Antibody Fv variants against a heavy metal-binding domain-containing protein

The starting design is an antibody Fv that sits across a helix and the neighbouring strands of its target, a heavy metal-binding domain-containing protein from Alphaproteobacteria. Every structure and effect described here is computed, not measured.

Target: MALIATGNINYPYEVLGVVHATVSRTPTAGGCGNSGGLPIQEAYEEVTQALYDAALASGGDGVIHVGYDYRMSSANLGCNNTQPVFEVYGWGTAIRTTG

Starting design: VH: EVQLVESGGGLVQPGGSLRLSCAASGFWFSYSLMNWVRQAPGKGLEWVGEINIEKRGYTTHYAESVKGRFTISRDDSKNSLYLQMNSLKTEDTAVYYCARLGLRVKVWGLPPGYKPPWGQGTTVTVSS VL: DIVMTQTPLSLSVTPGQPASISCKSSQSLGDGIDKSLLNWVLQKPGQSPQRLIYEASDRDSGVPDRFSGSGSGTDFTLKISRVEAEDVGVYYCMQDYGLPTFGQGTKLEIK

Binder residues are marked HC (heavy chain) or LC (light chain) and numbered sequentially along each chain. CDR-H3 runs along a target strand, with backbone hydrogen bonds from HC K106, W108 and L110 to target T22, H20 and V18, respectively. CDR-H1 covers the helix around target Q49, Y52 and D53. On the same helix, HC K55, R56 and R100 form salt bridges with the acidic target residues E42, E45 and D53. The light chain makes a smaller contact through LC I33, K35 and Y97. Each variant is built on, and compared with, the best design so far, called the template.

1. HC V107W + HC P111L + LC D31K + LC K35S is predicted to impair binding. In the template, LC K35 rests against target S24, while the other three residues only graze the target. The variant cannot be placed reliably, so its contacts are unknown and no single mutation can be blamed.

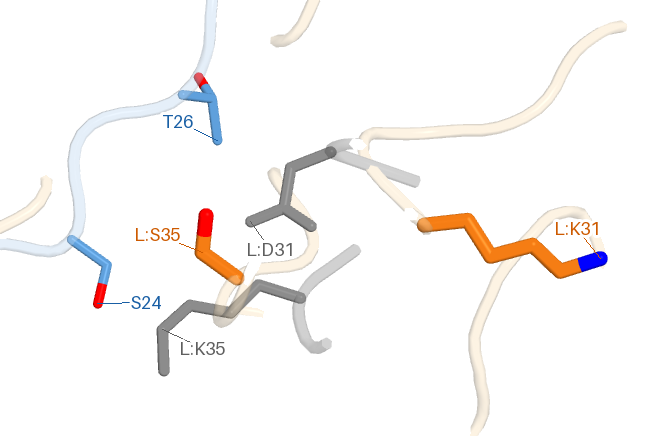
LC D31K + LC K35S near target S24 and T26, with the variant laid onto the template's pose, old side chains in gray, new ones in orange and target residues in blue. Throughout, dashed lines are the polar contacts of just the one model drawn; the text counts only contacts that most of the models share.

2. HC Y114L + LC G30L gives a predicted gain and becomes the template. HC Y114 only brushes target D53, whereas leucine packs against target A50 and D53. LC position 30 has no stable contact before or after. Elsewhere, LC I33 gains target T26 and LC Y97 loses target A29. A closer fit of leucine to the helix is a plausible cause, although the mutations are not tested separately.

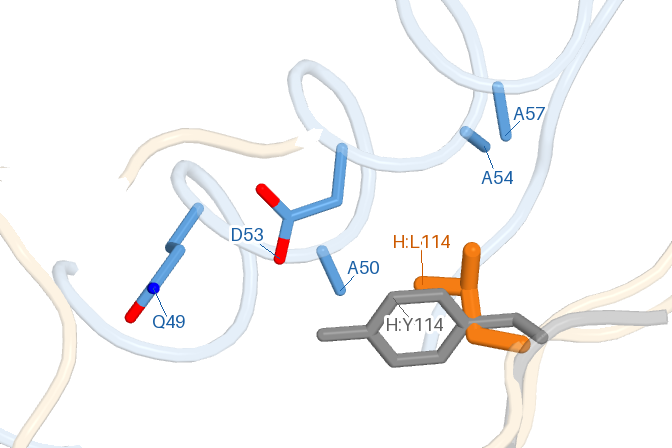
HC Y114L beside target A50, D53 and A54.

3. HC Y31S scores below the template. Tyrosine lies against target E45 and Q49. Serine keeps the packing and backbone hydrogen bond to Q49 but no longer reaches E45. The small polar side chain probably covers too little of the helix, and a new contact between HC L110 and target V19 does not compensate.

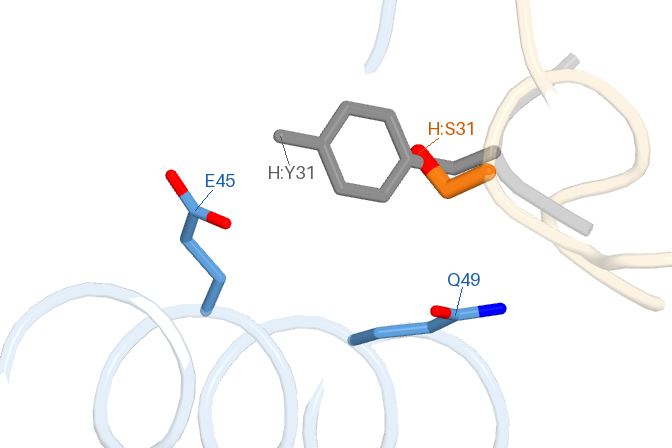
HC Y31S with target E45 and Q49.

4. With HC F27M + HC R100S, computed binding goes down. Methionine skims target D53 and L56 much as phenylalanine does. Serine, short and uncharged, gives up the arginine's salt bridge to target D53, and the hydrogen bond from HC S32 to target Q49 also disappears. These polar losses may explain the result, but neither mutation is isolated.

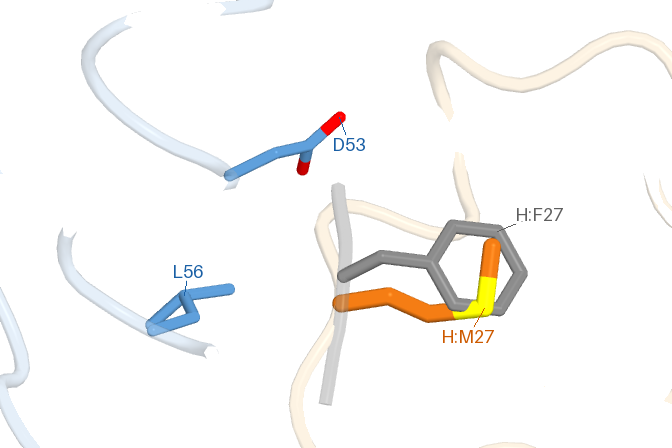
HC F27M next to target D53 and L56.

5. HC W108F is predicted to be deleterious. Tryptophan packs against target H20 and T22 while its backbone pairs with H20. With phenylalanine, the binding position becomes uncertain. Either residue could form the same backbone bond, which suggests that the larger indole ring helps hold CDR-H3 on the strand.

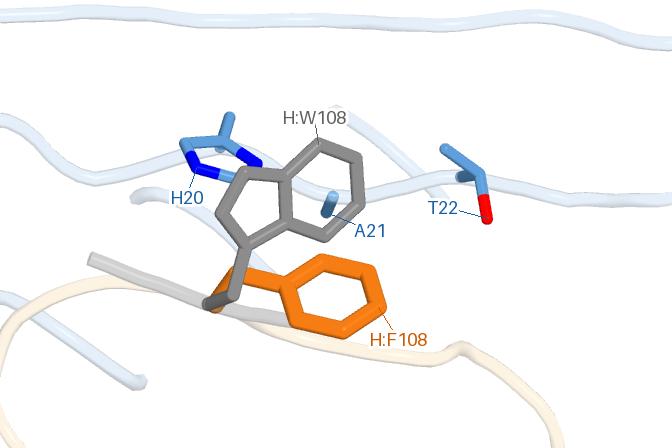
HC W108F with target H20, A21 and T22.

6. HC G26L is predicted to improve binding and is carried forward. Glycine makes only glancing contact with target D53, L56 and A57, whereas leucine settles against L56. Burying these nonpolar side chains together probably supplies the benefit, which comes despite the loss of the salt bridge between HC R56 and target E42.

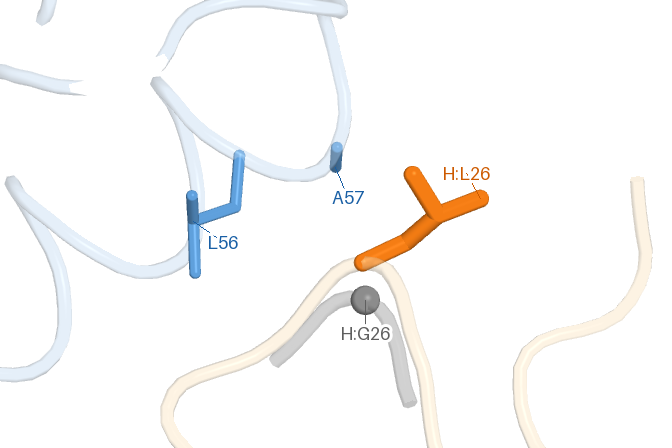
HC G26L beside target L56 and A57.

7. HC W28F + HC Y31S + HC W108F + LC D34G produces a large predicted loss. In the template, HC W28 covers target A2, I4, Q49 and Y52, HC Y31 and W108 hold the helix and strand, and LC D34 grazes target T26. No dependable pose emerges for the variant. HC Y31S and HC W108F are each unfavourable alone, so weakening both patches together is a likely cause. The share of the other mutations is unknown.

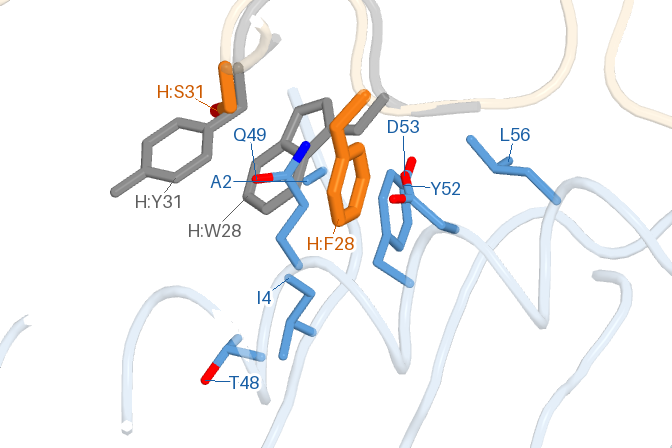
HC W28F + HC Y31S near target A2, I4, Q49 and Y52, with the variant laid onto the template's pose.

8. Computed binding goes up with HC P112N, which joins the template. Neither proline nor asparagine holds a steady contact with the target in this comparison, although HC R104 gains packing against target R25. Direct contacts do not explain the result. Removing the constraint of the proline ring may let CDR-H3 settle differently.

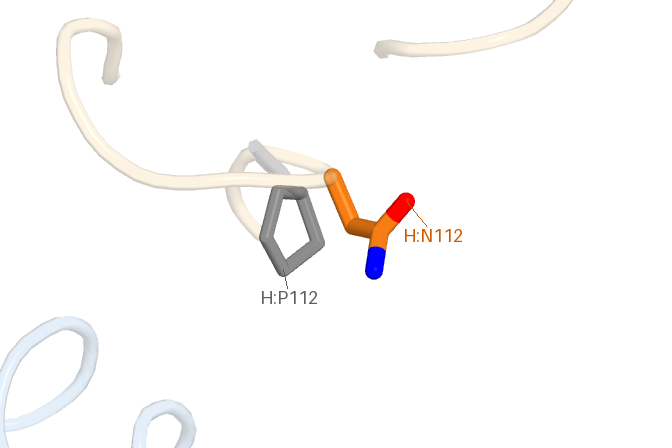
HC P112N, with no target residue close enough to be drawn.

9. HC L26S + HC R56H + LC I33N + LC D34E scores far below the template. HC R56, which again bridges to target E42 in this template, gives way to a histidine that hardly reaches it. LC I33 packs against target R25, T26 and V85, while asparagine keeps T26 and shifts to target S24, hydrogen bonding to its backbone. HC S26 and LC E34 lose their predecessors' marginal contacts. HC W28 also leaves target A2, and HC W28 and Y31 lose their backbone bonds to the helix. The damage is too widespread to assign to one mutation.

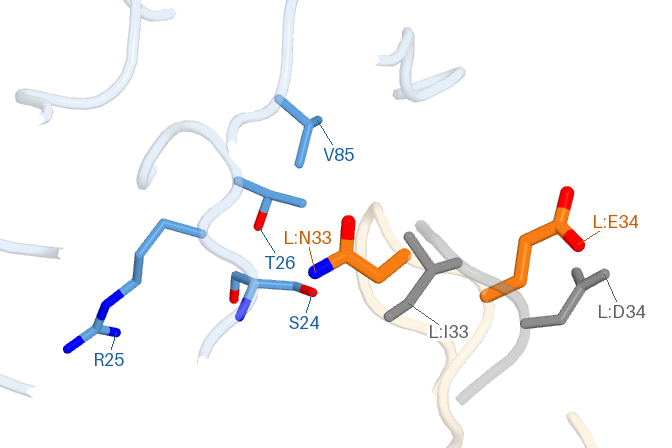
LC I33N + LC D34E near target S24, R25, T26 and V85, with the template laid onto the variant's pose.

10. HC Y31P is predicted to be neutral, and the template is kept. Proline loses the backbone hydrogen bond to target Q49 but still packs against that residue. Serine keeps this bond and fares worse in variant 3, so nonpolar ring surface may matter more here than the hydrogen bond.

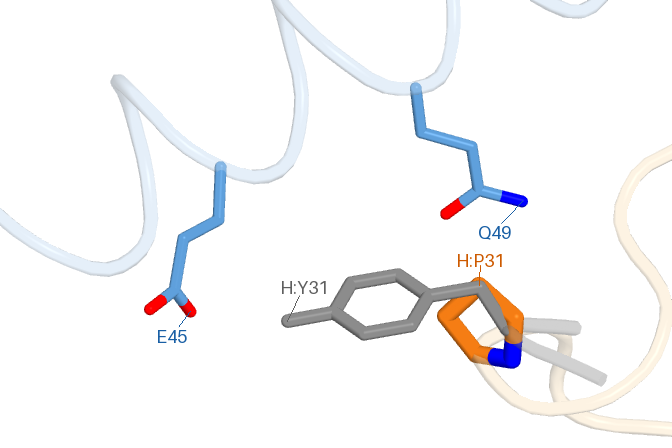
HC Y31P with target E45 and Q49.

11. HC V105T brings a predicted loss. Valine fits against target V23, E46 and A50, where strand meets helix. Threonine retains only A50, and HC R104 loses its packing against target R25. Because valine and threonine have nearly the same shape, the likely cost is a hydroxyl group placed in a largely nonpolar site.

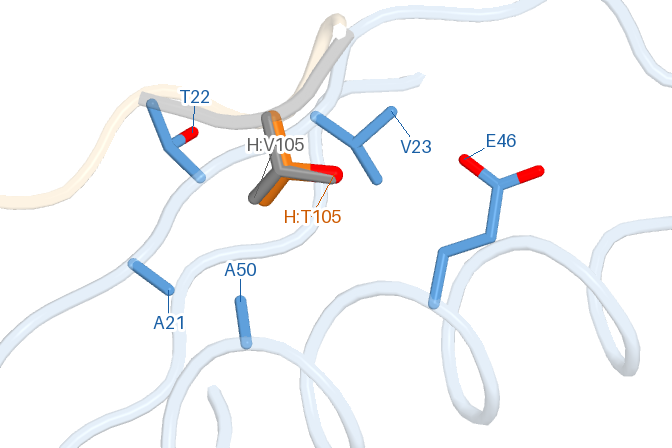
HC V105T among target V23, E46 and A50.

12. HC K55N + HC R100N + HC R104L + LC D31N is predicted to be strongly deleterious. In the template, HC K55 and R100 form salt bridges with target E45 and D53, HC R104 lies against the like-charged target R25, and LC D31 has no stable contact. The variant's placement is unreliable. Losing positive charge opposite the acidic helix may outweigh any relief of repulsion, but the individual effects are unresolved.

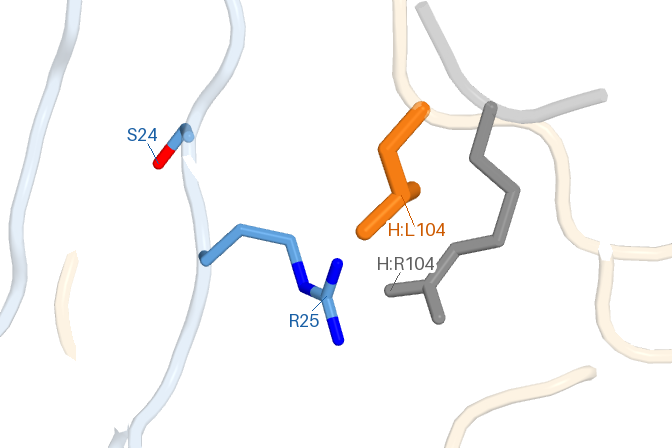
HC R104L near target S24 and R25.

13. Computed binding drops sharply with HC W28Y + HC R56N + HC G109M + LC D34W. The mutations replace the broad ring of HC W28, the HC R56 charge paired with target E42, and two lightly contacting residues. No trustworthy pose is available to explain the drop. One possibility is that methionine crowds the strand pairing, since HC G109 lies close to target V18 and H20.

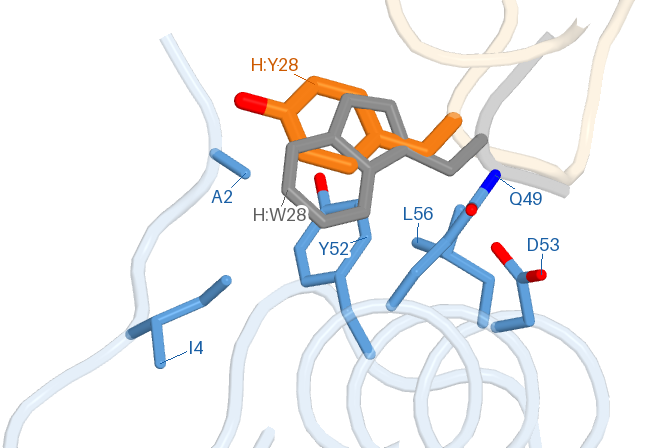
HC W28Y with target A2, I4, Q49, Y52 and D53.

14. HC W28Y + HC Y31P + HC I53K + HC L114Y scores above the template and replaces it. HC I53 has no stable contact, whereas lysine forms salt bridges with target E42 and E45. HC Y28 keeps most of the tryptophan's contacts, losing target I4 and adding a backbone hydrogen bond to target Q49, against which HC P31 packs. HC Y114 gives up target A50 but hydrogen bonds to target D53, and HC F27 gains packing there too. The new salt bridges are an attractive explanation, though untested alone. The return of HC Y114 also cautions against reading variant 2 as a general preference for leucine.

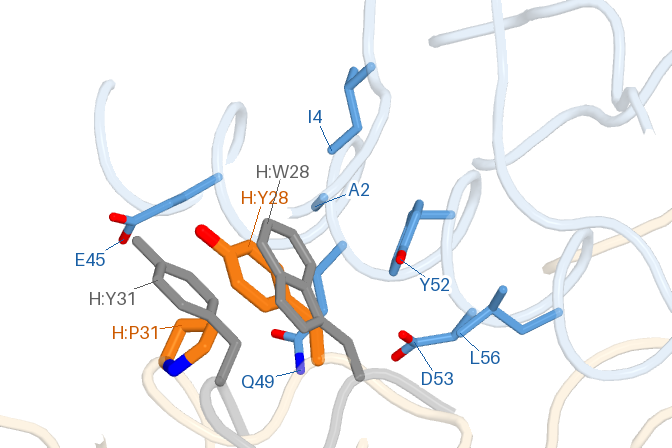
HC W28Y + HC Y31P beside target A2, E45, Q49, Y52 and D53.

15. HC R100N leaves computed binding about level and is not adopted. Arginine forms a salt bridge with target D53 and a hydrogen bond with target Q49, and asparagine keeps neither. The contacts do not explain this tolerance, although HC Y28, S32 and Y114 may engage those residues well enough. The result weakens the case for blaming variants 4 and 12 on this arginine alone.

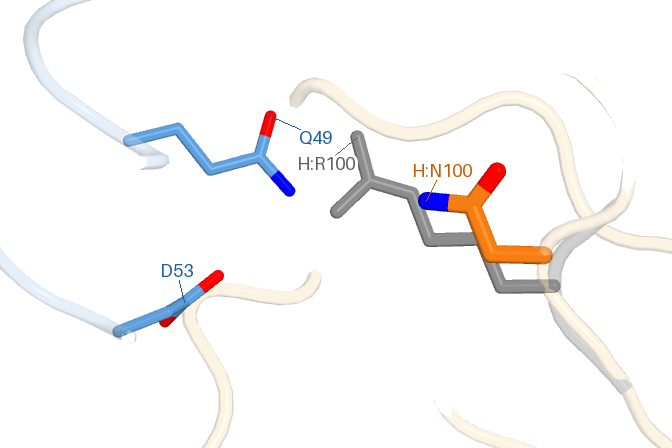
HC R100N with target Q49 and D53.

16. HC F27Y + HC P31A + HC P111Y + LC L30I is predicted to impair binding. HC position 27 moves from target D53 to target A2, I4 and Y52, while HC Y28 loses Y52. HC A31 no longer packs against target Q49, and the other two mutations alter only faint contacts. HC R100 loses its salt bridge, and HC L110 leaves target A54. CDR-H1 appears to rearrange unfavourably, but the responsible mutation cannot be identified.

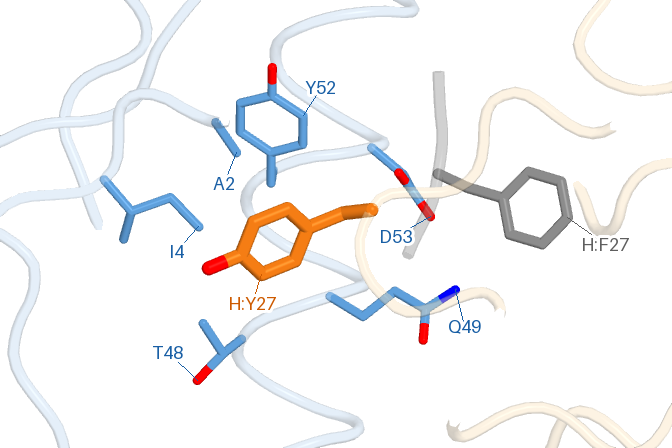
HC F27Y near target A2, I4, Y52 and D53, with the template laid onto the variant's pose.

17. HC S32M scores about the same as the template, which is retained. Serine hydrogen bonds to target Q49, whereas methionine packs against it. HC F27 loses its packing against target D53, and HC Y28 loses its backbone bonds to target Q49 and D53. The added packing may roughly offset these losses.

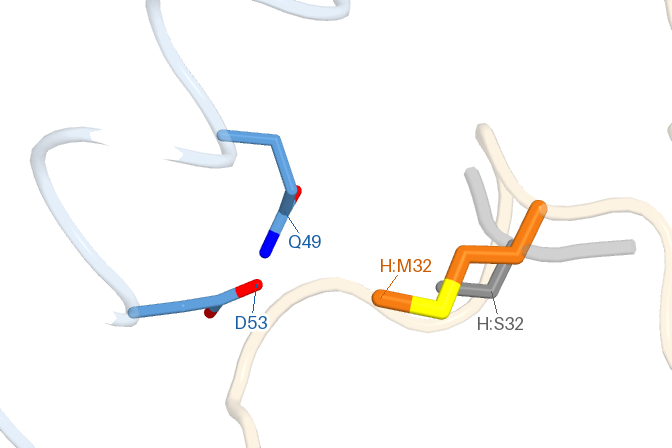
HC S32M beside target Q49 and D53.

The best design is variant 14, which has a confidently modelled interface and predicted binding far above that of the start. It carries HC G26L + HC W28Y + HC Y31P + HC I53K + HC P112N + LC G30L.

Final design: VH: EVQLVESGGGLVQPGGSLRLSCAASLFYFSPSLMNWVRQAPGKGLEWVGEINKEKRGYTTHYAESVKGRFTISRDDSKNSLYLQMNSLKTEDTAVYYCARLGLRVKVWGLPNGYKPPWGQGTTVTVSS VL: DIVMTQTPLSLSVTPGQPASISCKSSQSLLDGIDKSLLNWVLQKPGQSPQRLIYEASDRDSGVPDRFSGSGSGTDFTLKISRVEAEDVGVYYCMQDYGLPTFGQGTKLEIK

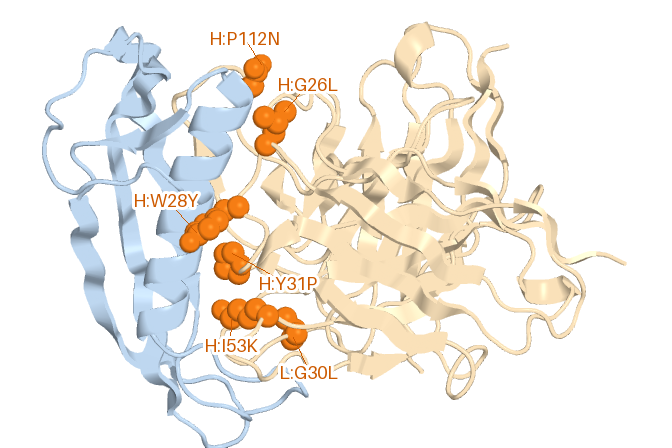
The whole final complex, with the target in pale blue, the binder in pale orange and side chains that differ from the start as orange spheres.

The predictions favour a binder that holds both the strand and the helix of this target. On the strand, HC K106 and W108 pair their backbones with target T22 and H20. Single mutations support a large aromatic side chain at HC 108 and a nonpolar one at HC 105, against target V23 and A50. HC L110 and LC I33 add hydrophobic packing, and asparagine is preferred to proline at HC 112, where it hydrogen bonds to the backbone of target A57 in the final model.

On the helix, the predictions favour leucine over glycine at HC 26 near target L56, and tyrosine or proline at HC 31 against target Q49. With less certainty, since the evidence comes from combined mutations, they favour tryptophan or tyrosine at HC 28 and positive side chains at HC 53, 55 and 56, facing target E42 and E45. Asparagine at HC 100 and methionine at HC 32 are each tolerated in the final design. The changes to avoid are serine at HC 31, a polar group at HC 105, a smaller ring at HC 108 and, probably, stripping positive charge from the surface that faces the acidic helix.